# Mutational analysis of a minibinder against a LexA repressor DNA-binding domain-containing protein

The target was a LexA repressor DNA-binding domain-containing protein from Enterobacteriaceae.

Target sequence: MNSTSALTARQQEVLDMLADFQRRNGYPPTQKEVAQLMGAASPNAATDMLRKLEKKGAISLSKGVARGITINGIAKEDEAVSLLRAMVEGEAKSRDRAVAFLRARGAIA

Starting binder sequence: MEEFLARFAAALENEELARRFRRALRRFIRRNIKDDEDRRIFRLAIDEVFQILRDRFRRRRRRDDD

Co-folded model of the target and the binder:
Amino acid sequence: MNSTSALTARQQEVLDMLADFQRRNGYPPTQKEVAQLMGAASPNAATDMLRKLEKKGAISLSKGVARGITINGIAKEDEAVSLLRAMVEGEAKSRDRAVAFLRARGAIA
Amino acid sequence: MEEFLARFAAALENEELARRFRRALRRFIRRNIKDDEDRRIFRLAIDEVFQILRDRFRRRRRRDDD
Repeated sequence: MNSTSALTARQQEVLDMLADFQRRNGYPPTQKEVAQLMGAASPNAATDMLRKLEKKGAISLSKGVARGITINGIAKEDEAVSLLRAMVEGEAKSRDRAVAFLRARGAIA
Repeated sequence: MEEFLARFAAALENEELARRFRRALRRFIRRNIKDDEDRRIFRLAIDEVFQILRDRFRRRRRRDDD
């Protein structure tokens, strides 16, 4: 049920590495490149980490695609844009959405 | 709302533009939302969204320095 608070510090670091790589290059890294970014001794360590991130919803992995890592932080940014738009337009549901968003993140009770 | 999305996209690429957009949104809430509790909720939501974006950019820059 938790989003960001469910990630360990190491998982968050790897997620940031994926995002930085994609920003600099315009495409996501391969699993081998992830291993290099992590400084891992084994490609299996990168695969395990990516699976953990996928299970927690931080990324999505596409089968049969060499650069098939999709960072769901972009999806969360789309949700954030939708919420901000709703607030500006004065939609009645925007208050409930903002409360739910803040509760999910632990910013309010 | 194409203008809103363009400003948000620009804010994702430039921290200075993000700060300006955040301030504009906070000002908009203050001027247009009358209920104090609602204003507080919306301000917190705006700050939380931009904190997420800022933390990602700051982590990259701080890592380069450290």

All structures and mutational effects were computed rather than measured, with each effect inferred by comparing predicted interfaces.

## The binder's third helix and its neighbors

The first design introduced L44Y, I46L, E48K and V49A into the starting binder, which served as the template, the best design so far. The predicted interaction lost strength, and no reliable binding mode emerged. In the template, L44 lay against target L102, I46 against M87, and V49 against A80, L84 and F101. Binder E48 touched target F101 and formed a salt bridge with R105. A lysine there would be expected to repel the arginine, although the four mutations could not be separated.

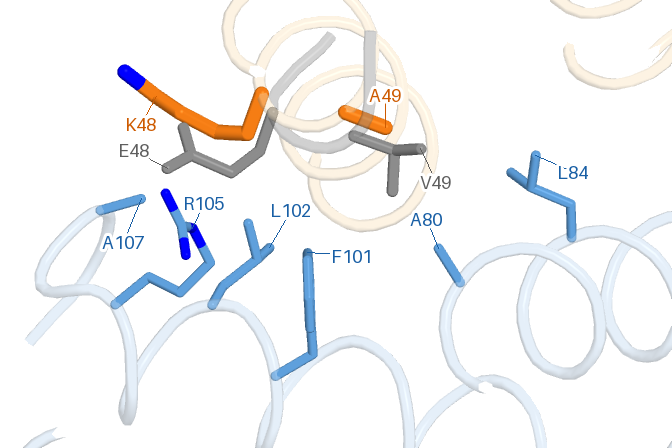
E48K and V49A overlaid on the template's pose near target A80, L84, F101 and R105, with old side chains in gray, new ones in orange and target residues in blue. In every panel, a dashed line is a polar contact in that particular model; some don't hold up in repeat predictions, and the text doesn't count them.

With F4Y, F28M, D38Y and R59K swapped in, the binder was predicted to bind much like the template, which was retained. Binder F4 had covered target L84, R85 and V88, whereas Y4 only grazed V88, and M28 gave up the contact of F28 with V88. Y38 still lay against target R95 but lacked the aspartate's salt bridge; position 59 made no lasting contact either way. The binder shifted, bringing F8, L12 and F21 onto target R85, V81 and V88, respectively, which may have offset the losses.

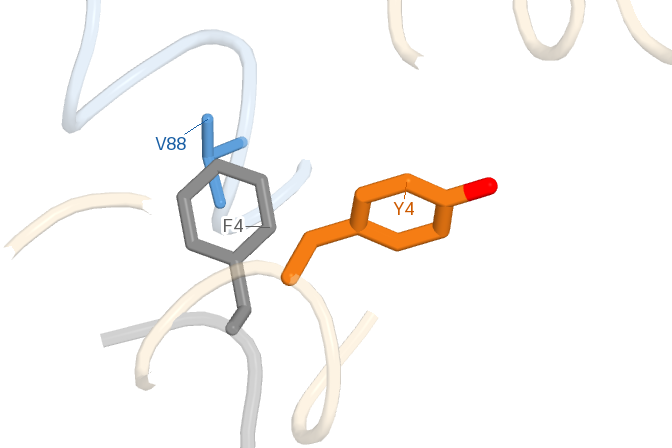
F4Y beside target V88, with the old binder overlaid on the new pose.

The E48D and R59P mutant looked like a step backward in the prediction, and its placement was uncertain. Aspartate kept the charge of binder E48 but is one methylene shorter, perhaps too short to lie along target F101 and reach R105. Binder R59 had no stable target contact, but a proline there could have distorted the third helix.

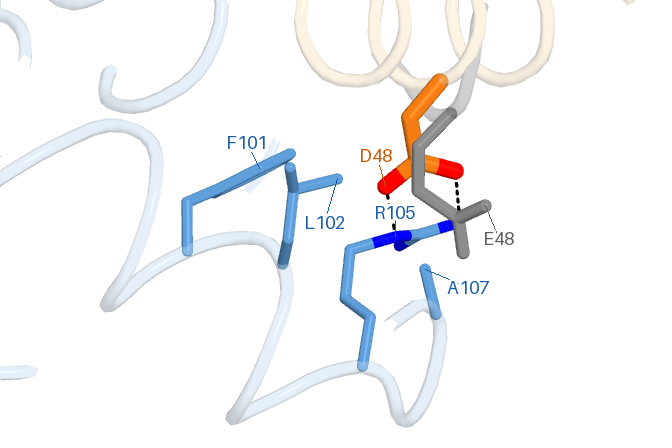
E48D near target F101, L102, R105 and A107.

L25F, D38S, I41S and R60Y together appeared to impair predicted binding, leaving no well-defined complex. Binder L25 had touched target L84, D38 had paired with R95, and I41 had covered A98 and V99, while R60 made no consistent contact. A small, polar serine at position 41 would cover that nonpolar patch poorly, one plausible contribution to the loss.

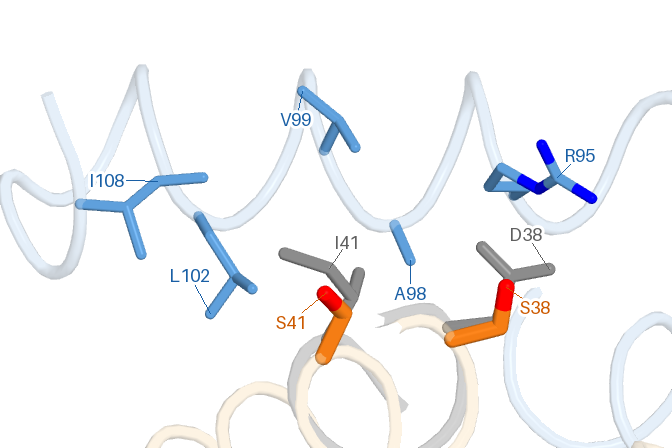
I41S and D38S overlaid on the template's pose near target R95, A98 and V99.

The modelled complex with the F8I and A45Y variant was less tight than the template's and had no dependable geometry. Binder F8 had rested on target V81 and L84, and A45 on L102. Tyrosine may have been too bulky where an alanine already reached the target, although the loss of the ring at position 8 could also have mattered.

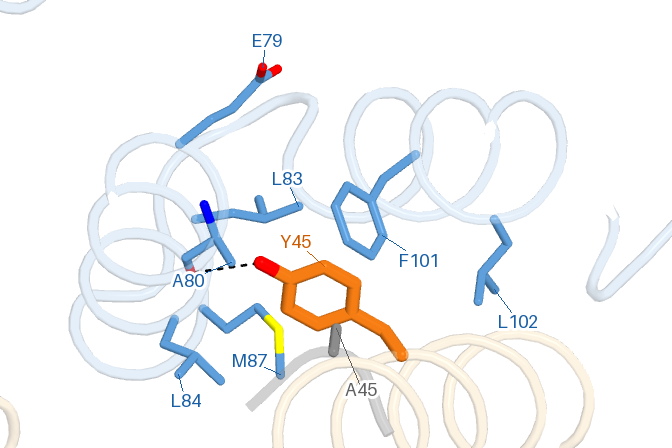
A45Y among target L83, L84, M87, F101 and L102.

The L5R and F8L variant was predicted to be about as good a binder as the template, and was not carried forward. Binder L8 preserved the contacts of F8 with target V81 and L84, suggesting that an aliphatic side chain could serve here. R5 only brushed target R85, against which L5 had packed. The pose shifted, and binder I41 lost contact with target A98.

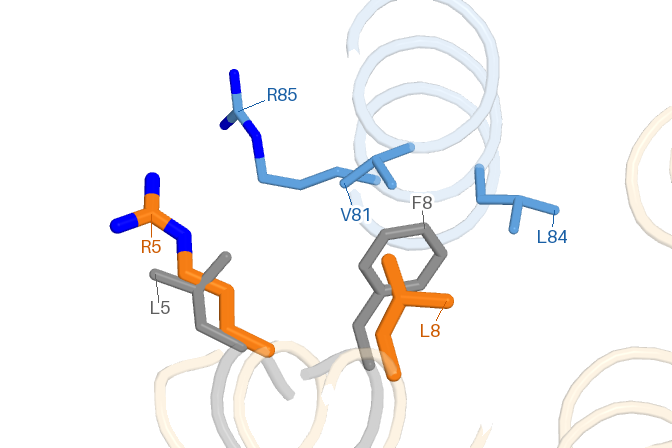
F8L and L5R near target V81, L84 and R85, with the old binder overlaid on the new pose.

## Around target R105, M87 and R95

The interaction made by the E48D and I52Q variant was computed to be weaker than the template's, and the binder could not be placed with confidence. Binder E48 and I52 had both lain against target F101 and R105. This pair shortened the acid and made its hydrophobic neighbor polar. A second loss involving E48D pointed toward a need for glutamate's reach, though neither design isolated it.

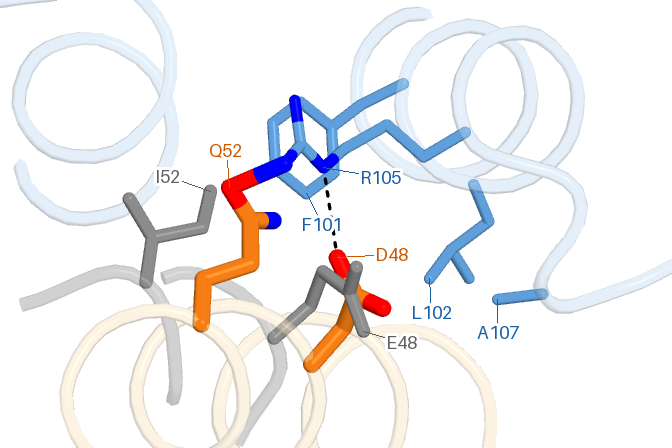
E48D and I52Q near target F101 and R105.

Introducing F28W and I46F left the binder with roughly unchanged predicted strength, so the template stood. Binder F46 extended the contact of I46 from target M87 to L84 and V88, while W28 only skimmed M87 and V88. In the shifted pose, binder I52 and R56 gained target E77, and L53 gained V81. Binder F4, F8 and L25, however, left target R85, V81 and L84, respectively. The larger rings seemed to redistribute the packing without improving it.

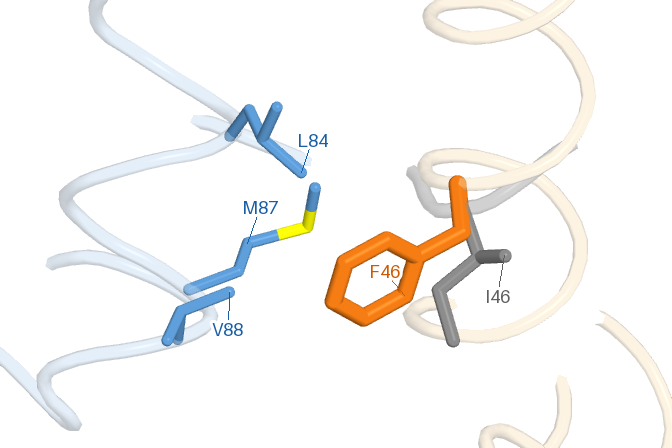
I46F against target L84, M87 and V88, with the old binder overlaid on the new pose.

The F42Y and V49A mutant looked like an improvement in the model and became the template. Binder F42 had sat among target M87, S94, R95 and A98. Y42 kept all but A98 and added hydrogen bonds to S94 and the backbone of R95, as suits a hydroxyl-bearing ring at a partly polar site. Binder A49 retained the valine's contacts with target A80, L84 and F101.

The binder also moved: L5, F8 and L12 gained target V88, R85 and V81, respectively, while F4, L25 and F28 lost R85, L84 and V88. The hydrogen bonds offered a plausible explanation for the gain, but the smaller alanine may also have helped the helix settle.

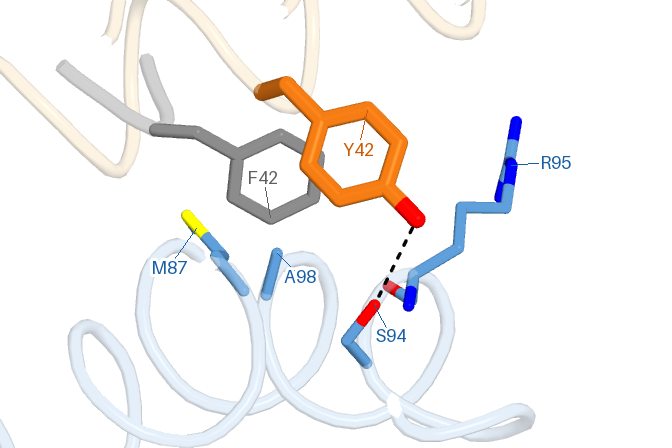
F42Y among target M87, S94, R95 and A98.

## The first helix and the center of the interface

L5M and F8Y appeared, in the prediction, to impair binding relative to the new template. Binder L5 had touched target V88 and E89, but M5 met R85 instead. F8 had spanned target L84, R85 and V88, whereas Y8 touched only V81, perhaps because its hydroxyl suited this largely nonpolar surface poorly. Binder F4 and L25 recovered some packing, but L12, F21 and E48 lost packing against target V81, V88 and R105, respectively.

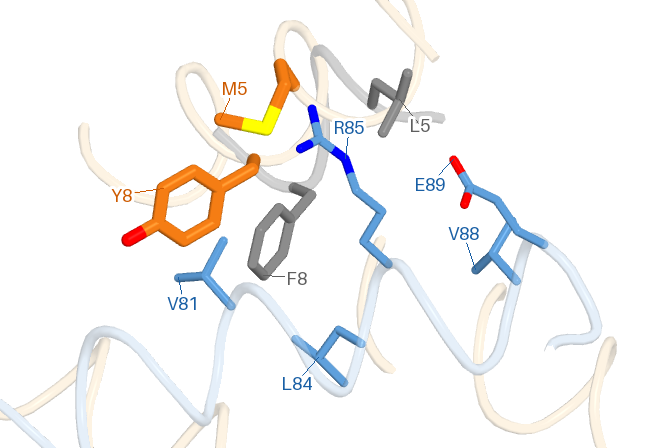
F8Y and L5M near target V81, L84, R85, V88 and E89.

The complex with the I41Y, Y42D, A45V and R59N variant was predicted to be far less tight than the template's, with no credible pose. Aspartate removed the ring that binder Y42 had laid against target M87, S94 and R95. Larger side chains at positions 41 and 45 may have crowded target A98, V99 and L102. Asparagine also could not preserve the salt bridge that binder R59 now made with target E77.

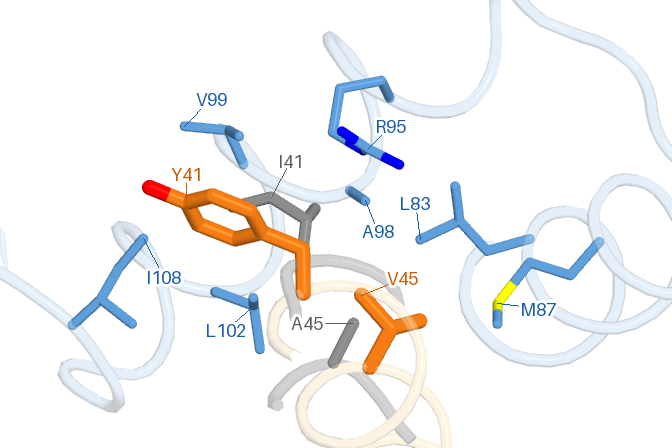
A45V and I41Y near target M87, A98, V99 and L102.

The variant carrying F8L, Y42G, E48K and R63K was a far worse predicted binder than the template and found no convincing position. Glycine removed the entire side chain of binder Y42, and K48 put a positive charge where glutamate had paired with target R105. These seemed the likelier causes, since F8L had been tolerated in an earlier design and K63 kept the charge with which binder R63 engaged target D16.

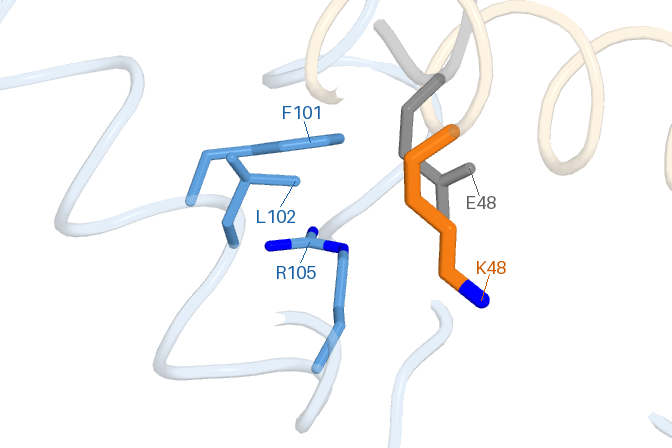
E48K near target F101, L102 and R105.

## The edges of the interface and adjoining helical contacts

The interaction made by the M1S, L5R, D38K and R56M variant gained greatly in predicted strength, and this design became the template. Binder S1 grazed target E89 where M1 had grazed V88, and R5 gave up the leucine's packing on V88 and E89. K38 stayed against target R95 without a salt bridge, and M56 lay against E77 as the arginine had.

Elsewhere, binder I41 gained target L102, and E48 gained L102 and A107, losing its packing on R105 but keeping the salt bridge. Binder Y42 lost its hydrogen bond to target S94. Closer seating around L102 may have helped, but the contacts did not readily explain so large a gain.

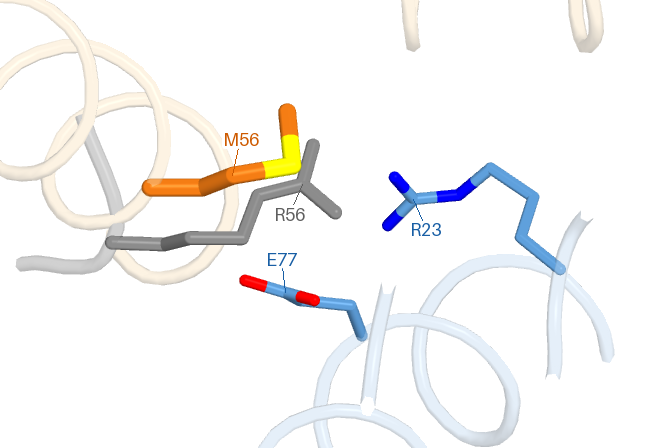
R56M near target R23 and E77.

Swapping in F8L, D35S, Y42R and F57H gave a much weaker predicted binder whose placement was unresolved. Binder D35 and F57 had no persistent target contacts, and F8 had rested on target L84 and R85. Y42 had packed among target M87, S94, R95 and A98 while hydrogen bonding to the R95 backbone. Arginine replaced that ring with a flexible cation beside another arginine, a likely contributor to the loss.

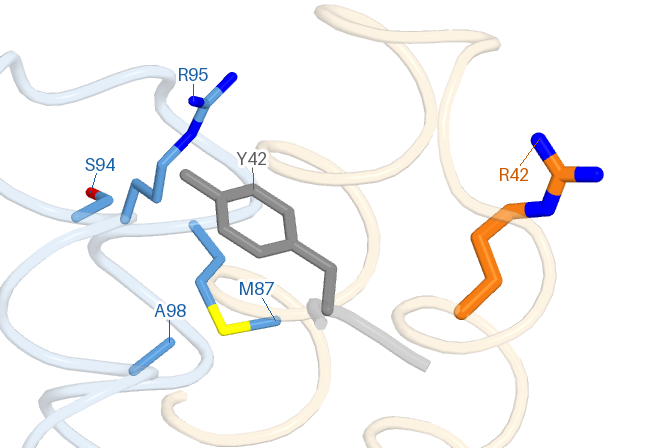
Y42R overlaid on the template's pose near target M87, S94, R95 and A98.

The E48M and I52Y mutant looked like a large step backward in the model. Binder M48 packed against target F101 and R105 but lost the glutamate's salt bridge and its contacts with L102 and A107. Y52 kept the isoleucine's contacts with target K76, A80, F101 and R105, lost E77, and added a hydrogen bond to R105. That bond apparently could not replace the charge pair. Binder F4, R59 and R63 also lost interactions with target V88, Q12 and D16, respectively.

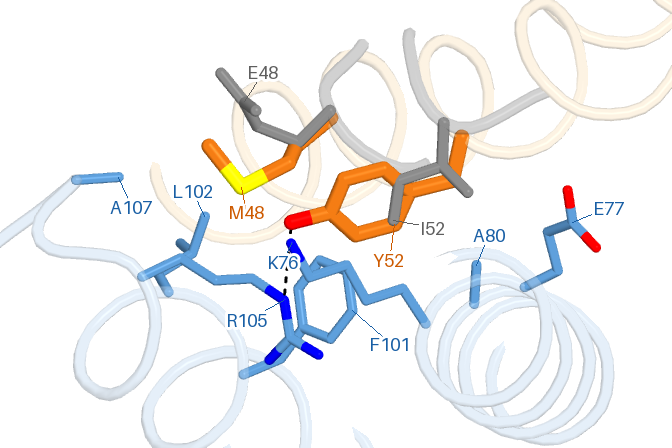
I52Y and E48M near target K76, E77, A80, F101 and R105.

F8M, L44P, I46N and R63F appeared to impair predicted binding severely, and no trustworthy pose remained. Proline at binder position 44, which had touched target L102, probably disrupted the main binding helix. Asparagine put a polar group where I46 had met target L84 and M87. The design also removed the ring of binder F8 from target L84 and R85, and the salt bridge between binder R63 and target D16.

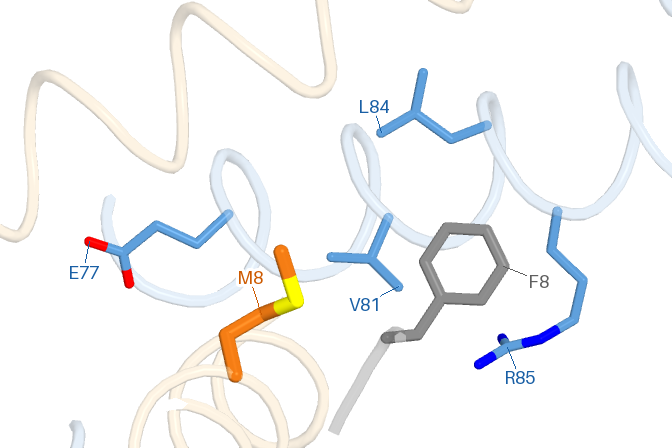
F8M overlaid on the template's pose near target V81, L84 and R85.

The complex with the F4L and F21L variant was predicted to bind more tightly than the template's, and both mutations were kept. Binder L4 packed against target V88 as F4 had, and neither residue at position 21 held a steady target contact. Binder R63 lost its packing against target D16. These contacts did not account for the gain, which might have reflected packing within the binder.

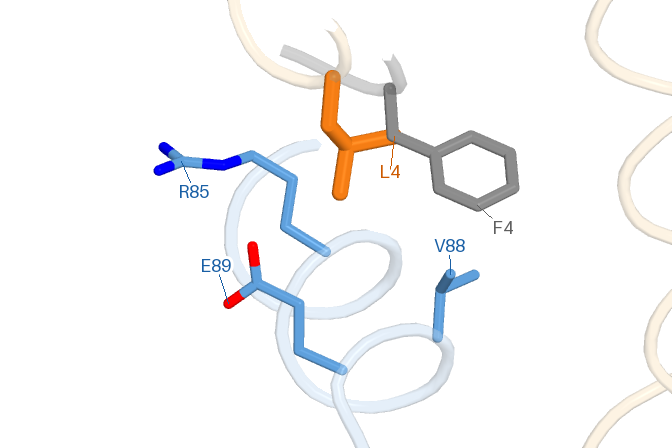
F4L near target R85, V88 and E89, with the old binder overlaid on the new pose.

## What the target favored

The best design overall combined M1S, F4L, L5R, F21L, D38K, F42Y, V49A and R56M. It was predicted to bind far better than the starting binder, with a confidently modelled interface.

Final binder sequence: SEELRARFAAALENEELARRLRRALRRFIRRNIKDDEKRRIYRLAIDEAFQILRDMFRRRRRRDDD

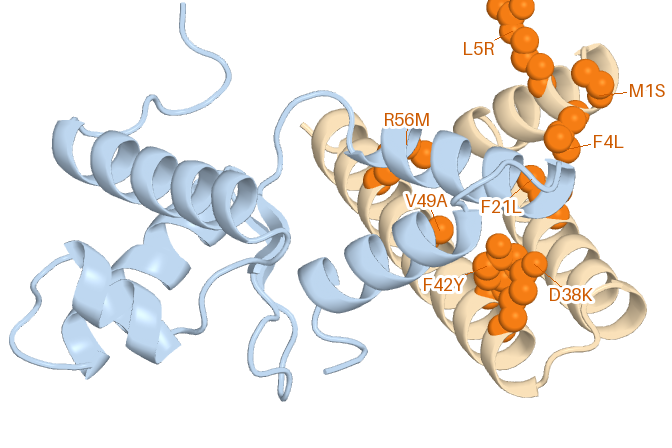
The final complex, with the target in pale blue, the binder in pale orange and side chains that differ from the start as orange spheres.

The predictions favored an unbroken third helix presenting a mostly hydrophobic face. Binder I41, L44 and A45 covered target L102, while I46, A49 and F50 met L84, and I52 lay against F101 and R105. Alanine suited positions 45 and 49. From the other helices, nonpolar L4, F8, L12, L25 and F28 covered target V81, L84 and V88.

Position 42 favored an aromatic ring, with tyrosine able to hydrogen bond to the backbone of target R95. Position 48 favored glutamate, paired with target R105; every design that replaced it fared worse. Binder E37 and R59 formed peripheral salt bridges with target R95 and E77, whereas positions 5 and 38 tolerated positive charge.

Although mutations were always tested in combination, the predictions argued against proline in the third helix, polar residues at positions 41, 46 and 52, added bulk at position 45, and loss of either the ring at position 42 or the glutamate at position 48.